The starting design is a 69-residue minibinder against an Activator of Hsp90 ATPase homologue 1/2-like C-terminal domain-containing protein from Actinomycetes.

Target sequence, possibly a single domain: MEGDVVTSFRESVEISAPPHAVWDLITDIRRHTEFAGPKSITKVIEFEGPVAVGSRWIAHEKFGLQKFDAPSEITVVDEVKRLEWISFPPMKEDDRGKGGRVVWGYELIPTAIGTRLEHYMTVLEARKGTAMLKAMYKVLGLPAKQVAGGRTTLENIRRAAERET

Starting binder: MSLLELLQSMSKDQLKELKLAAKDKGFDIDFDDEDEVEDILRDILGEDFEYFKDFMVWLFAQFNDDDDD

Computed backbone of the complex, before any changes:
Amino acid sequence: MEGDVVTSFRESVEISAPPHAVWDLITDIRRHTEFAGPKSITKVIEFEGPVAVGSRWIAHEKFGLQKFDAPSEITVVDEVKRLEWISFPPMKEDDRGKGGRVVWGYELIPTAIGTRLEHYMTVLEARKGTAMLKAMYKVLGLPAKQVAGGRTTLENIRRAAERET
Amino acid sequence: MSLLELLQSMSKDQLKELKLAAKDKGFDIDFDDEDEVEDILRDILGEDFEYFKDFMVWLFAQFNDDDDD
Repeated sequence: MEGDVVTSFRESVEISAPPHAVWDLITDIRRHTEFAGPKSITKVIEFEGPVAVGSRWIAHEKFGLQKFDAPSEITVVDEVKRLEWISFPPMKEDDRGKGGRVVWGYELIPTAIGTRLEHYMTVLEARKGTAMLKAMYKVLGLPAKQVAGGRTTLENIRRAAERET
Repeated sequence: MSLLELLQSMSKDQLKELKLAAKDKGFDIDFDDEDEVEDILRDILGEDFEYFKDFMVWLFAQFNDDDDD
């Protein structure tokens, strides 16, 4: 993997639903906006087609008056076990090869009551400035905020899975 | 939101921590206030500054509540 880790988290929740039901939810890419919740900047996801390695979408995001069109690409589909994708900051096409990205994923583990769902994220930077990103990330309090966001996402998935199963 | 707005939201203690954390990683940022940090970052990062700015602002937005809507 090219690049240094700026920050990461891994959080989990226990879900009283079978792994295939949880899998069906997390692979419904458009519903990721639902799981992120109403306070998330991700407002609409454009996605059509199969959930497969190399499948792509655009997340339309809004933060105050700023709008972002953030592309994502699926990198792992291990059916009913792990889904992983990479999101890129909105940038010109010719700048995307320059290194910064966010790796997102879910891992599903069968349990006696249903599923342990793990949600993880890693921010990667391959350019000069990784040390500065780490410093600003910490000083702005983003590690705690990213954990809180991950926990909210997991709780929303748990509620959906238990309601719909 | 701009990088300057992010820097302006920092307290003096946070800016001091930024200087210390950057120095620990080999970057000696010599500034007296937040207005100078952006110019120093432009000098240090060169052609990568605009990318860094956009990436940092986007990362900040990912993990903060969107209260404006």

None of these binders has been made or assayed, so all structures and binding effects are predictions.

The binder's fourth helix lies against the target, with Trp58 on target Phe68, Pro89 and Val102, and binder Phe63 reaching target Trp104, Met121 and Tyr137. The second helix and nearby loops cover a largely nonpolar target helix running from Ala131 to Leu140. Among the polar links, binder Trp58 and Gln62 hydrogen-bond to target Glu61, and binder Asp48 pairs with target Arg127. All mutations are in the binder.

## Mutant 1: Lys25Met

Predicted binding strength for Lys25Met is higher than for the starting design. In helix 2, lysine touches target Ala131, while methionine also reaches Met132. An uncharged, flexible side chain probably suits this nonpolar patch better. The mutation is kept.

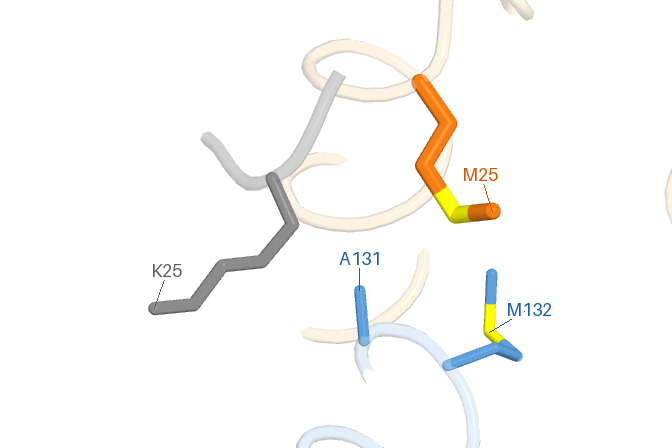
Lys25Met beside target Ala131 and Met132 (blue), with the old side chain in gray, overlaid on the new pose, and the new one in orange. Each close-up shows one of several predicted models, with close polar atoms joined by dashes; the discussion ignores those that don't recur across predictions.

## Mutant 2: Leu59Trp and Asn64Asp

With Leu59Trp and Asn64Asp, binding drops, per the model. The tryptophan in helix 4 keeps leucine's contacts with target Val123 and Tyr137, adds Val102, Trp104 and Met121, and hydrogen-bonds to Tyr137. In the following loop, aspartate loses asparagine's hydrogen bond to target Lys145. Crowding or that lost bond may outweigh the added packing. Neither mutation is kept.

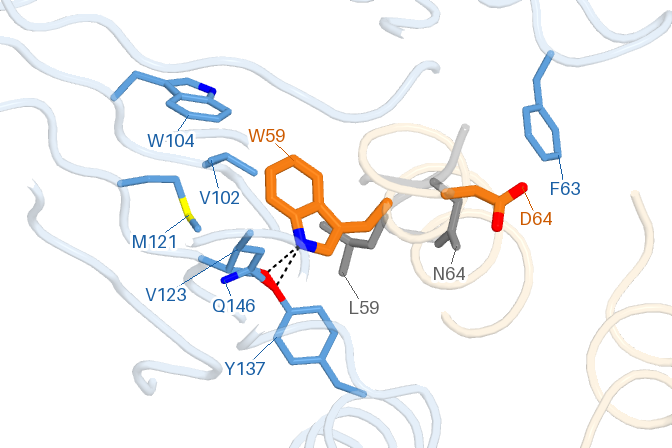
Leu59Trp and Asn64Asp with target Phe63, Trp104, Val123 and Tyr137.

## Mutant 3: Tyr51Phe and Phe63Tyr

Modeling suggests that the binder retains about the same affinity with Tyr51Phe and Phe63Tyr, both in helix 4. Ring 51 stays on target Met91 and Gly99 but trades Arg127 for Asp95 and Lys98. Ring 63 leaves target Trp104, Met121 and Tyr137, keeping Lys145 and Gln146. The effects may be small or may cancel, and the best design so far stands.

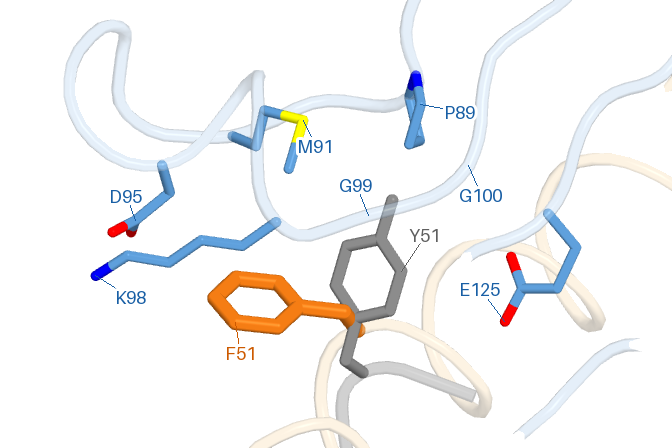
Tyr51Phe among target Met91, Asp95, Lys98 and Gly99.

## Mutant 4: Phe52Leu and Phe63Tyr

Computed binding for Phe52Leu with Phe63Tyr is far weaker than for the best design so far. Binder Phe52, in helix 4, rests on target Met132, Leu133 and Met136, whereas leucine meets only Glu125. Binder Tyr63 sheds the same contacts as in mutant 3, which points to Phe52Leu as the likelier cause without isolating it. Both are discarded.

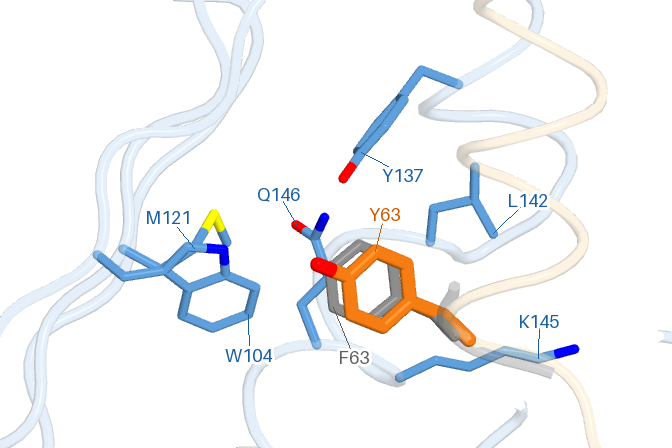
Phe63Tyr with target Trp104, Met121, Tyr137, Lys145 and Gln146.

## Mutant 5: Phe55Leu

With Phe55Leu, modeled binding drops. The smaller side chain in helix 4 keeps target Pro89 and Gly100 but no longer reaches Arg101, Val123 or Leu133. In this design, the lost packing may account for the cost. Phenylalanine stays.

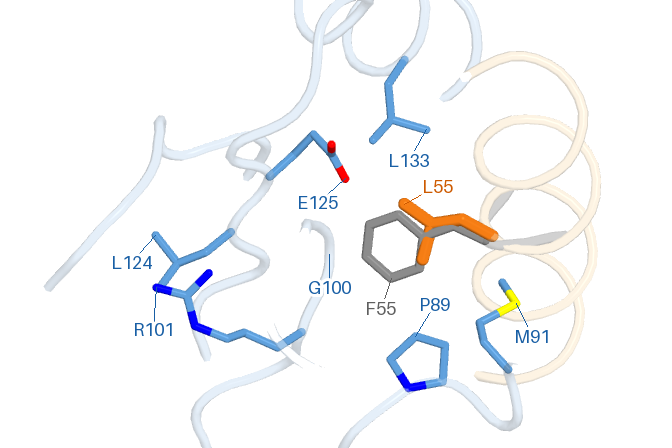
Phe55Leu near target Pro89, Gly100, Arg101 and Leu133.

## Mutant 6: Ala21Phe and Asp68Leu

Modeling suggests that, with Ala21Phe and Asp68Leu, the binder gains affinity. In helix 2, alanine only grazes target Ala135, while phenylalanine covers Ala135, Lys138 and Val139. In the tail, leucine gives up a salt bridge to target Lys62 and brushes target Phe63. The ring's broader nonpolar contact is a plausible source of the gain, but neither mutation is tested alone. Both carry forward.

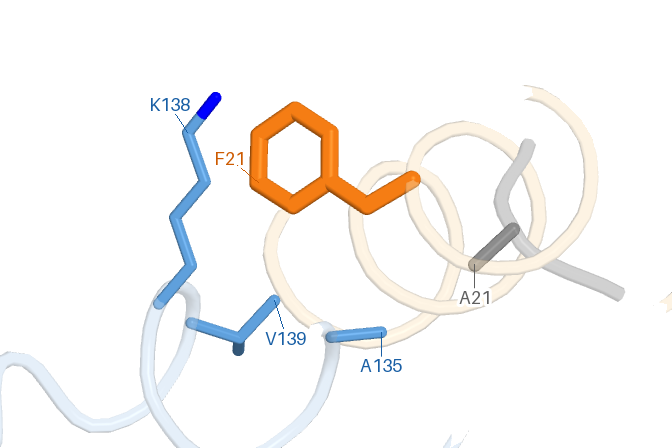
Ala21Phe against target Ala135, Lys138 and Val139.

## Mutant 7: Leu18Gln

Predicted binding strength for Leu18Gln is far below that of the best design so far. From helix 2, leucine spans target Met132, Ala135, Met136 and Val139. Glutamine retains only Val139, and binder Gln14 loses its hydrogen bond to that residue's backbone. A polar amide seems a poor substitute for leucine's close nonpolar fit, and the mutation is dropped.

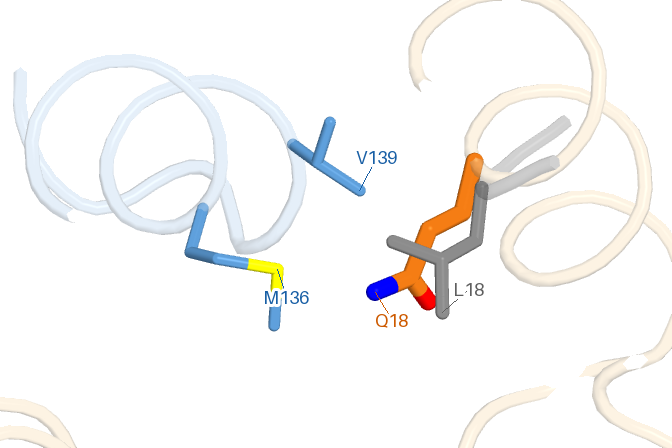
Leu18Gln near target Met136 and Val139, with the old binder overlaid on the new pose.

## Mutant 8: Leu18Val and Tyr51Ile

With Leu18Val and Tyr51Ile, binding falls sharply, per the model. No reliable bound structure emerges, so the new contacts are unknown. Valine may be too short for leucine's place on the target helix, and isoleucine cannot make tyrosine's hydrogen bond to target Asp95. Neither is kept.

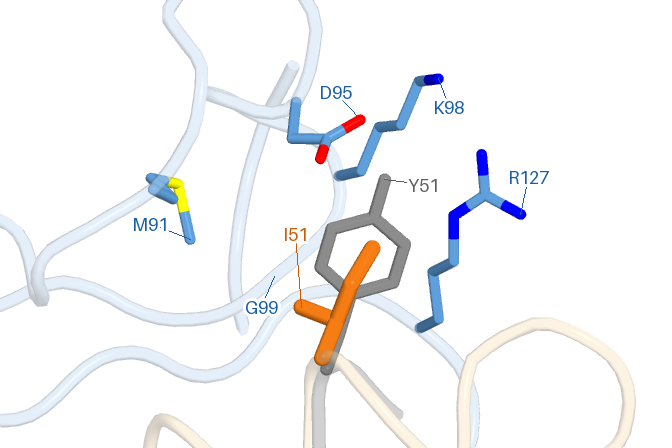
Tyr51Ile with target Met91, Asp95 and Arg127.

## Mutant 9: Leu18Tyr and Phe60Leu

Modeling suggests a large loss of affinity with Leu18Tyr and Phe60Leu. Again the binder cannot be placed with confidence. Tyrosine may be too bulky for the site leucine fits, while the helix 4 mutation removes a ring from target Phe63, Leu140 and Leu142. The effects cannot be separated, and both mutations are dropped.

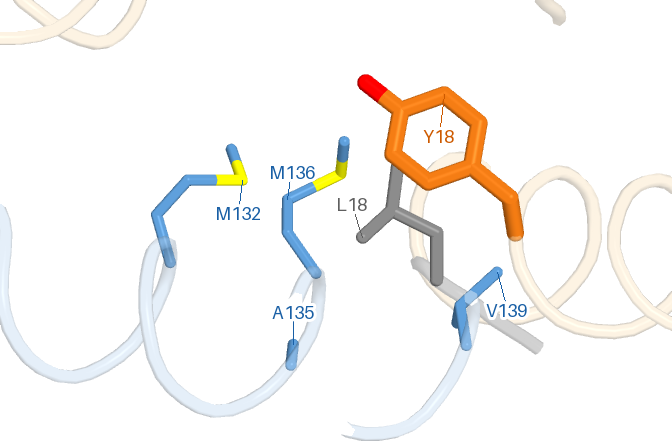
Leu18Tyr with target Met132, Ala135, Met136 and Val139.

## Mutant 10: Gln62His and Asp67Ile

Computed binding for Gln62His with Asp67Ile is much weaker than for the best design so far. In helix 4, histidine preserves glutamine's contact with target Ile41 and hydrogen bond to Glu61. In the tail, isoleucine settles on target Phe63, which aspartate only skims. These contacts do not explain the loss. The pair is set aside.

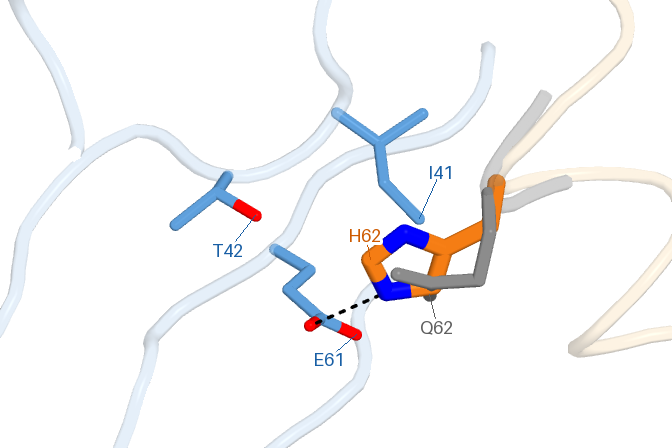
Gln62His beside target Ile41, Thr42 and Glu61.

## Mutant 11: Phe27Trp

With Phe27Trp, predicted binding drops. In the loop after helix 2, phenylalanine touches target Ala131 and Met132, but tryptophan keeps only Met132, which binder Leu18 now loses. The larger ring may disturb its neighbors' packing. Phenylalanine stays.

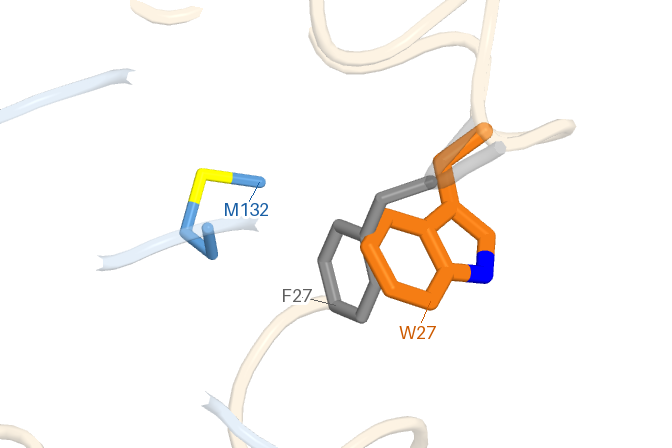
Phe27Trp beside target Met132, with the old binder overlaid on the new pose.

## Mutant 12: Asp48Gly

Modeling suggests that the binder roughly retains its affinity with Asp48Gly. Early in helix 4, glycine gives up the salt bridge to target Arg127 and a hydrogen bond to the Lys128 backbone. Those links may be worth little in competition with water, or new packing farther along helix 4 may compensate. The mutation is not adopted.

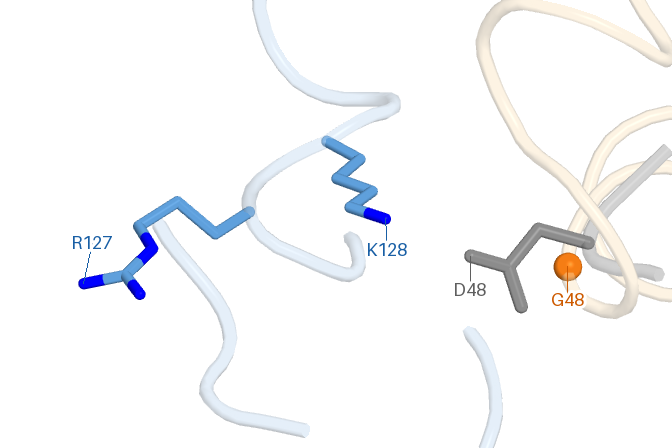
Asp48Gly near target Arg127 and Lys128.

## Mutant 13: Ala61Leu

Predicted binding strength for Ala61Leu is higher than for the best design so far. Alanine in helix 4 already touches target Phe63 and Phe68, and leucine extends to Ile41 as well. It probably fills nonpolar space that a methyl group leaves open. The mutation carries forward.

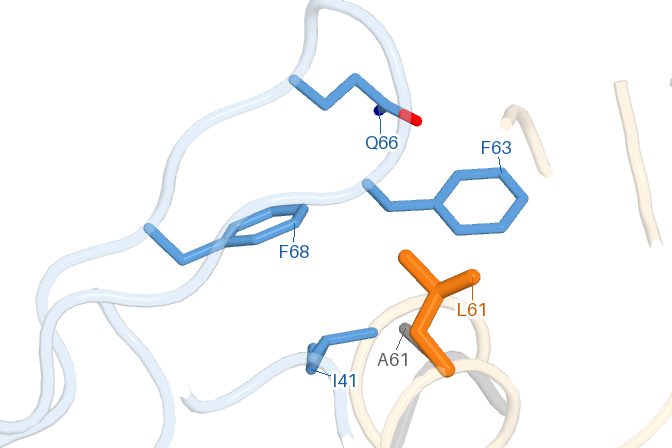
Ala61Leu among target Ile41, Phe63, Gln66 and Phe68.

## Mutant 14: Leu6Val

With Leu6Val, binding drops steeply, per the model. Valine in helix 1 sits more firmly on target Leu140 than leucine does, so the local contact does not explain the result. Elsewhere, binder Leu3 loses target Met136 and binder Leu18 loses target Met132, hinting that the β-branched residue shifts the helices. Leucine stays.

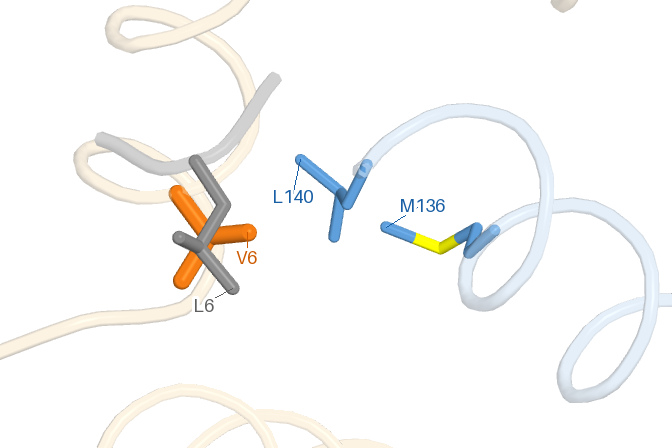
Leu6Val near target Met136 and Leu140.

## Mutant 15: Phe55Leu

Modeling suggests that Phe55Leu, repeated in the current design, leaves affinity about unchanged. Leucine keeps target Pro89, Glu125 and Leu133 while losing Gly100 and Val123. Unlike in mutant 5, the Leu133 contact survives, so the cost of losing the ring may depend on its surroundings. The best design so far stands.

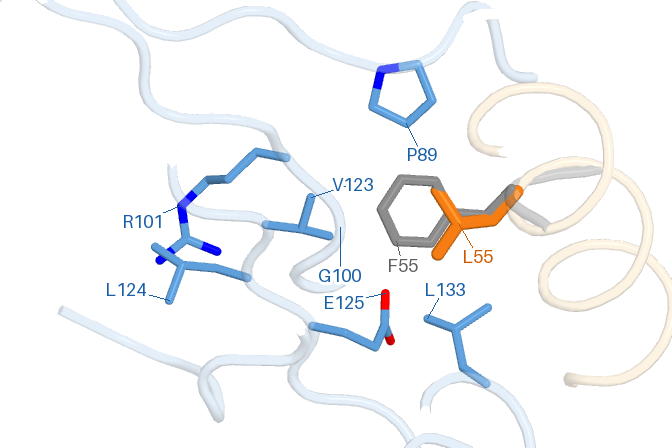
Phe55Leu with target Pro89, Val123, Glu125 and Leu133.

## Mutant 16: Phe52Ile

Computed binding for Phe52Ile is far weaker than for the best design so far. Isoleucine holds target Leu133 and picks up Glu125, but loses Met132 and Met136. Leucine loses the same methionines in mutant 4, suggesting that their sulfur-bearing side chains favor an aromatic ring's reach and flat face. The mutation is dropped.

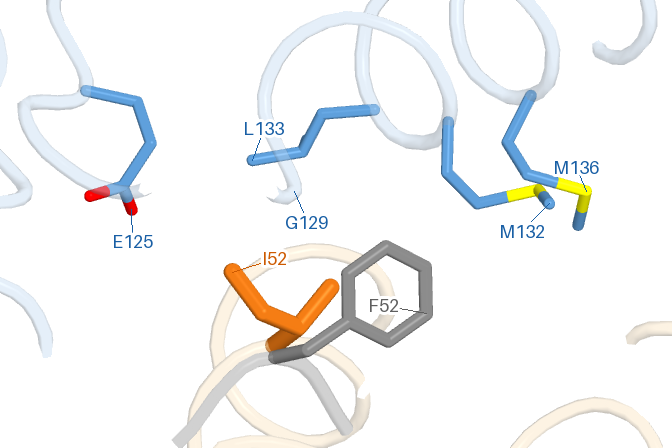
Phe52Ile with target Glu125, Met132, Leu133 and Met136.

## Mutant 17: Ala22Asp

With Ala22Asp, modeled binding falls sharply. Alanine in helix 2 lightly touches target Met132 and Ala135. Aspartate finds no lasting partner, and binder Leu3, Leu7 and Leu18 lose contacts with the target's methionines. A charge beside this nonpolar patch probably unsettles it. Alanine stays.

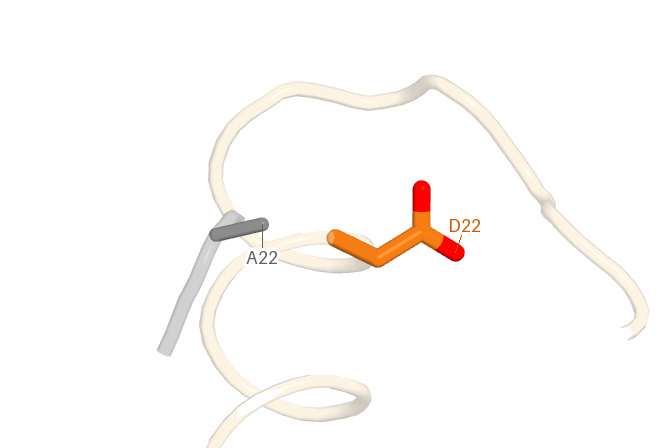
Ala22Asp with the old binder overlaid on the new pose and no target residue near enough to draw.

## Mutant 18: Asp54Ser and Gln62Arg

Modeling suggests that the binder loses much of its affinity with Asp54Ser and Gln62Arg, both in helix 4. Position 54 has no stable target contact before or after. Arginine turns the hydrogen bond with target Glu61 into a salt bridge, yet binder Leu7, Leu18 and Met25 lose contacts. Like histidine, it may fit less well than glutamine, though serine could also weaken the helix. Neither is kept.

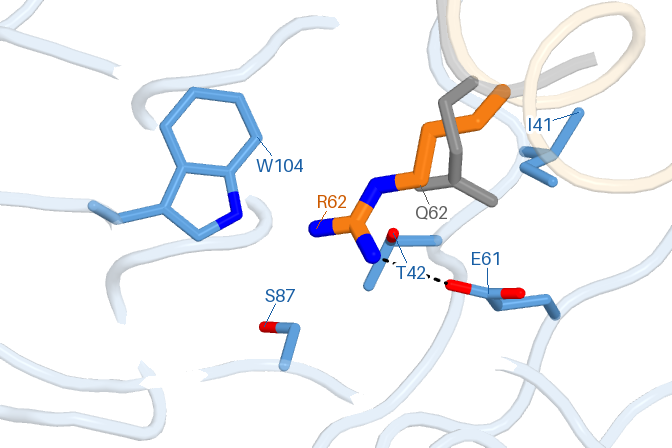
Gln62Arg with target Ile41, Glu61, Ser87 and Trp104.

## What this target wants

The best design overall carries Ala21Phe, Lys25Met, Ala61Leu and Asp68Leu. It is predicted to bind far better than the start, with a confidently modeled interface.

Final binder: MSLLELLQSMSKDQLKELKLFAKDMGFDIDFDDEDEVEDILRDILGEDFEYFKDFMVWLFLQFNDDDLD

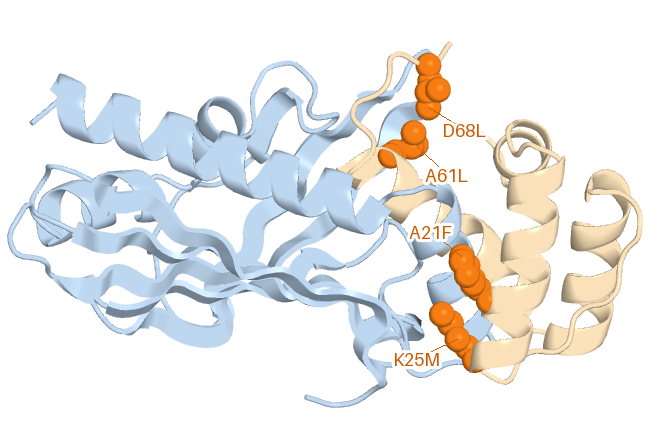
The final complex, with the target in pale blue, the binder in pale orange and the mutated side chains as orange spheres.

The predictions favor close nonpolar coverage of the target helix bearing Met132, Ala135, Met136 and Val139. On the binder, that means leucine at 18, phenylalanine at 52 and 27, a small uncharged residue at 22 and methionine at 25. Phenylalanine at 21 extends this surface, although its benefit is seen only together with Asp68Leu.

Along helix 4, they favor leucine at 61 against target Ile41, Phe63 and Phe68. Glutamine is the safest choice at binder position 62, facing target Glu61, though its replacements come only in pairs. Binder Trp58 makes broad contact but is never varied. Binder Asp48 appears dispensable, and the need for a ring at 55 depends on context.

The predictions argue against polarity at 18, charge at 22, aliphatic replacements at 52, extra bulk at 27 and valine at 6. Added contacts or a new salt bridge do not ensure better predicted binding, particularly when packing on the target's methionines is lost.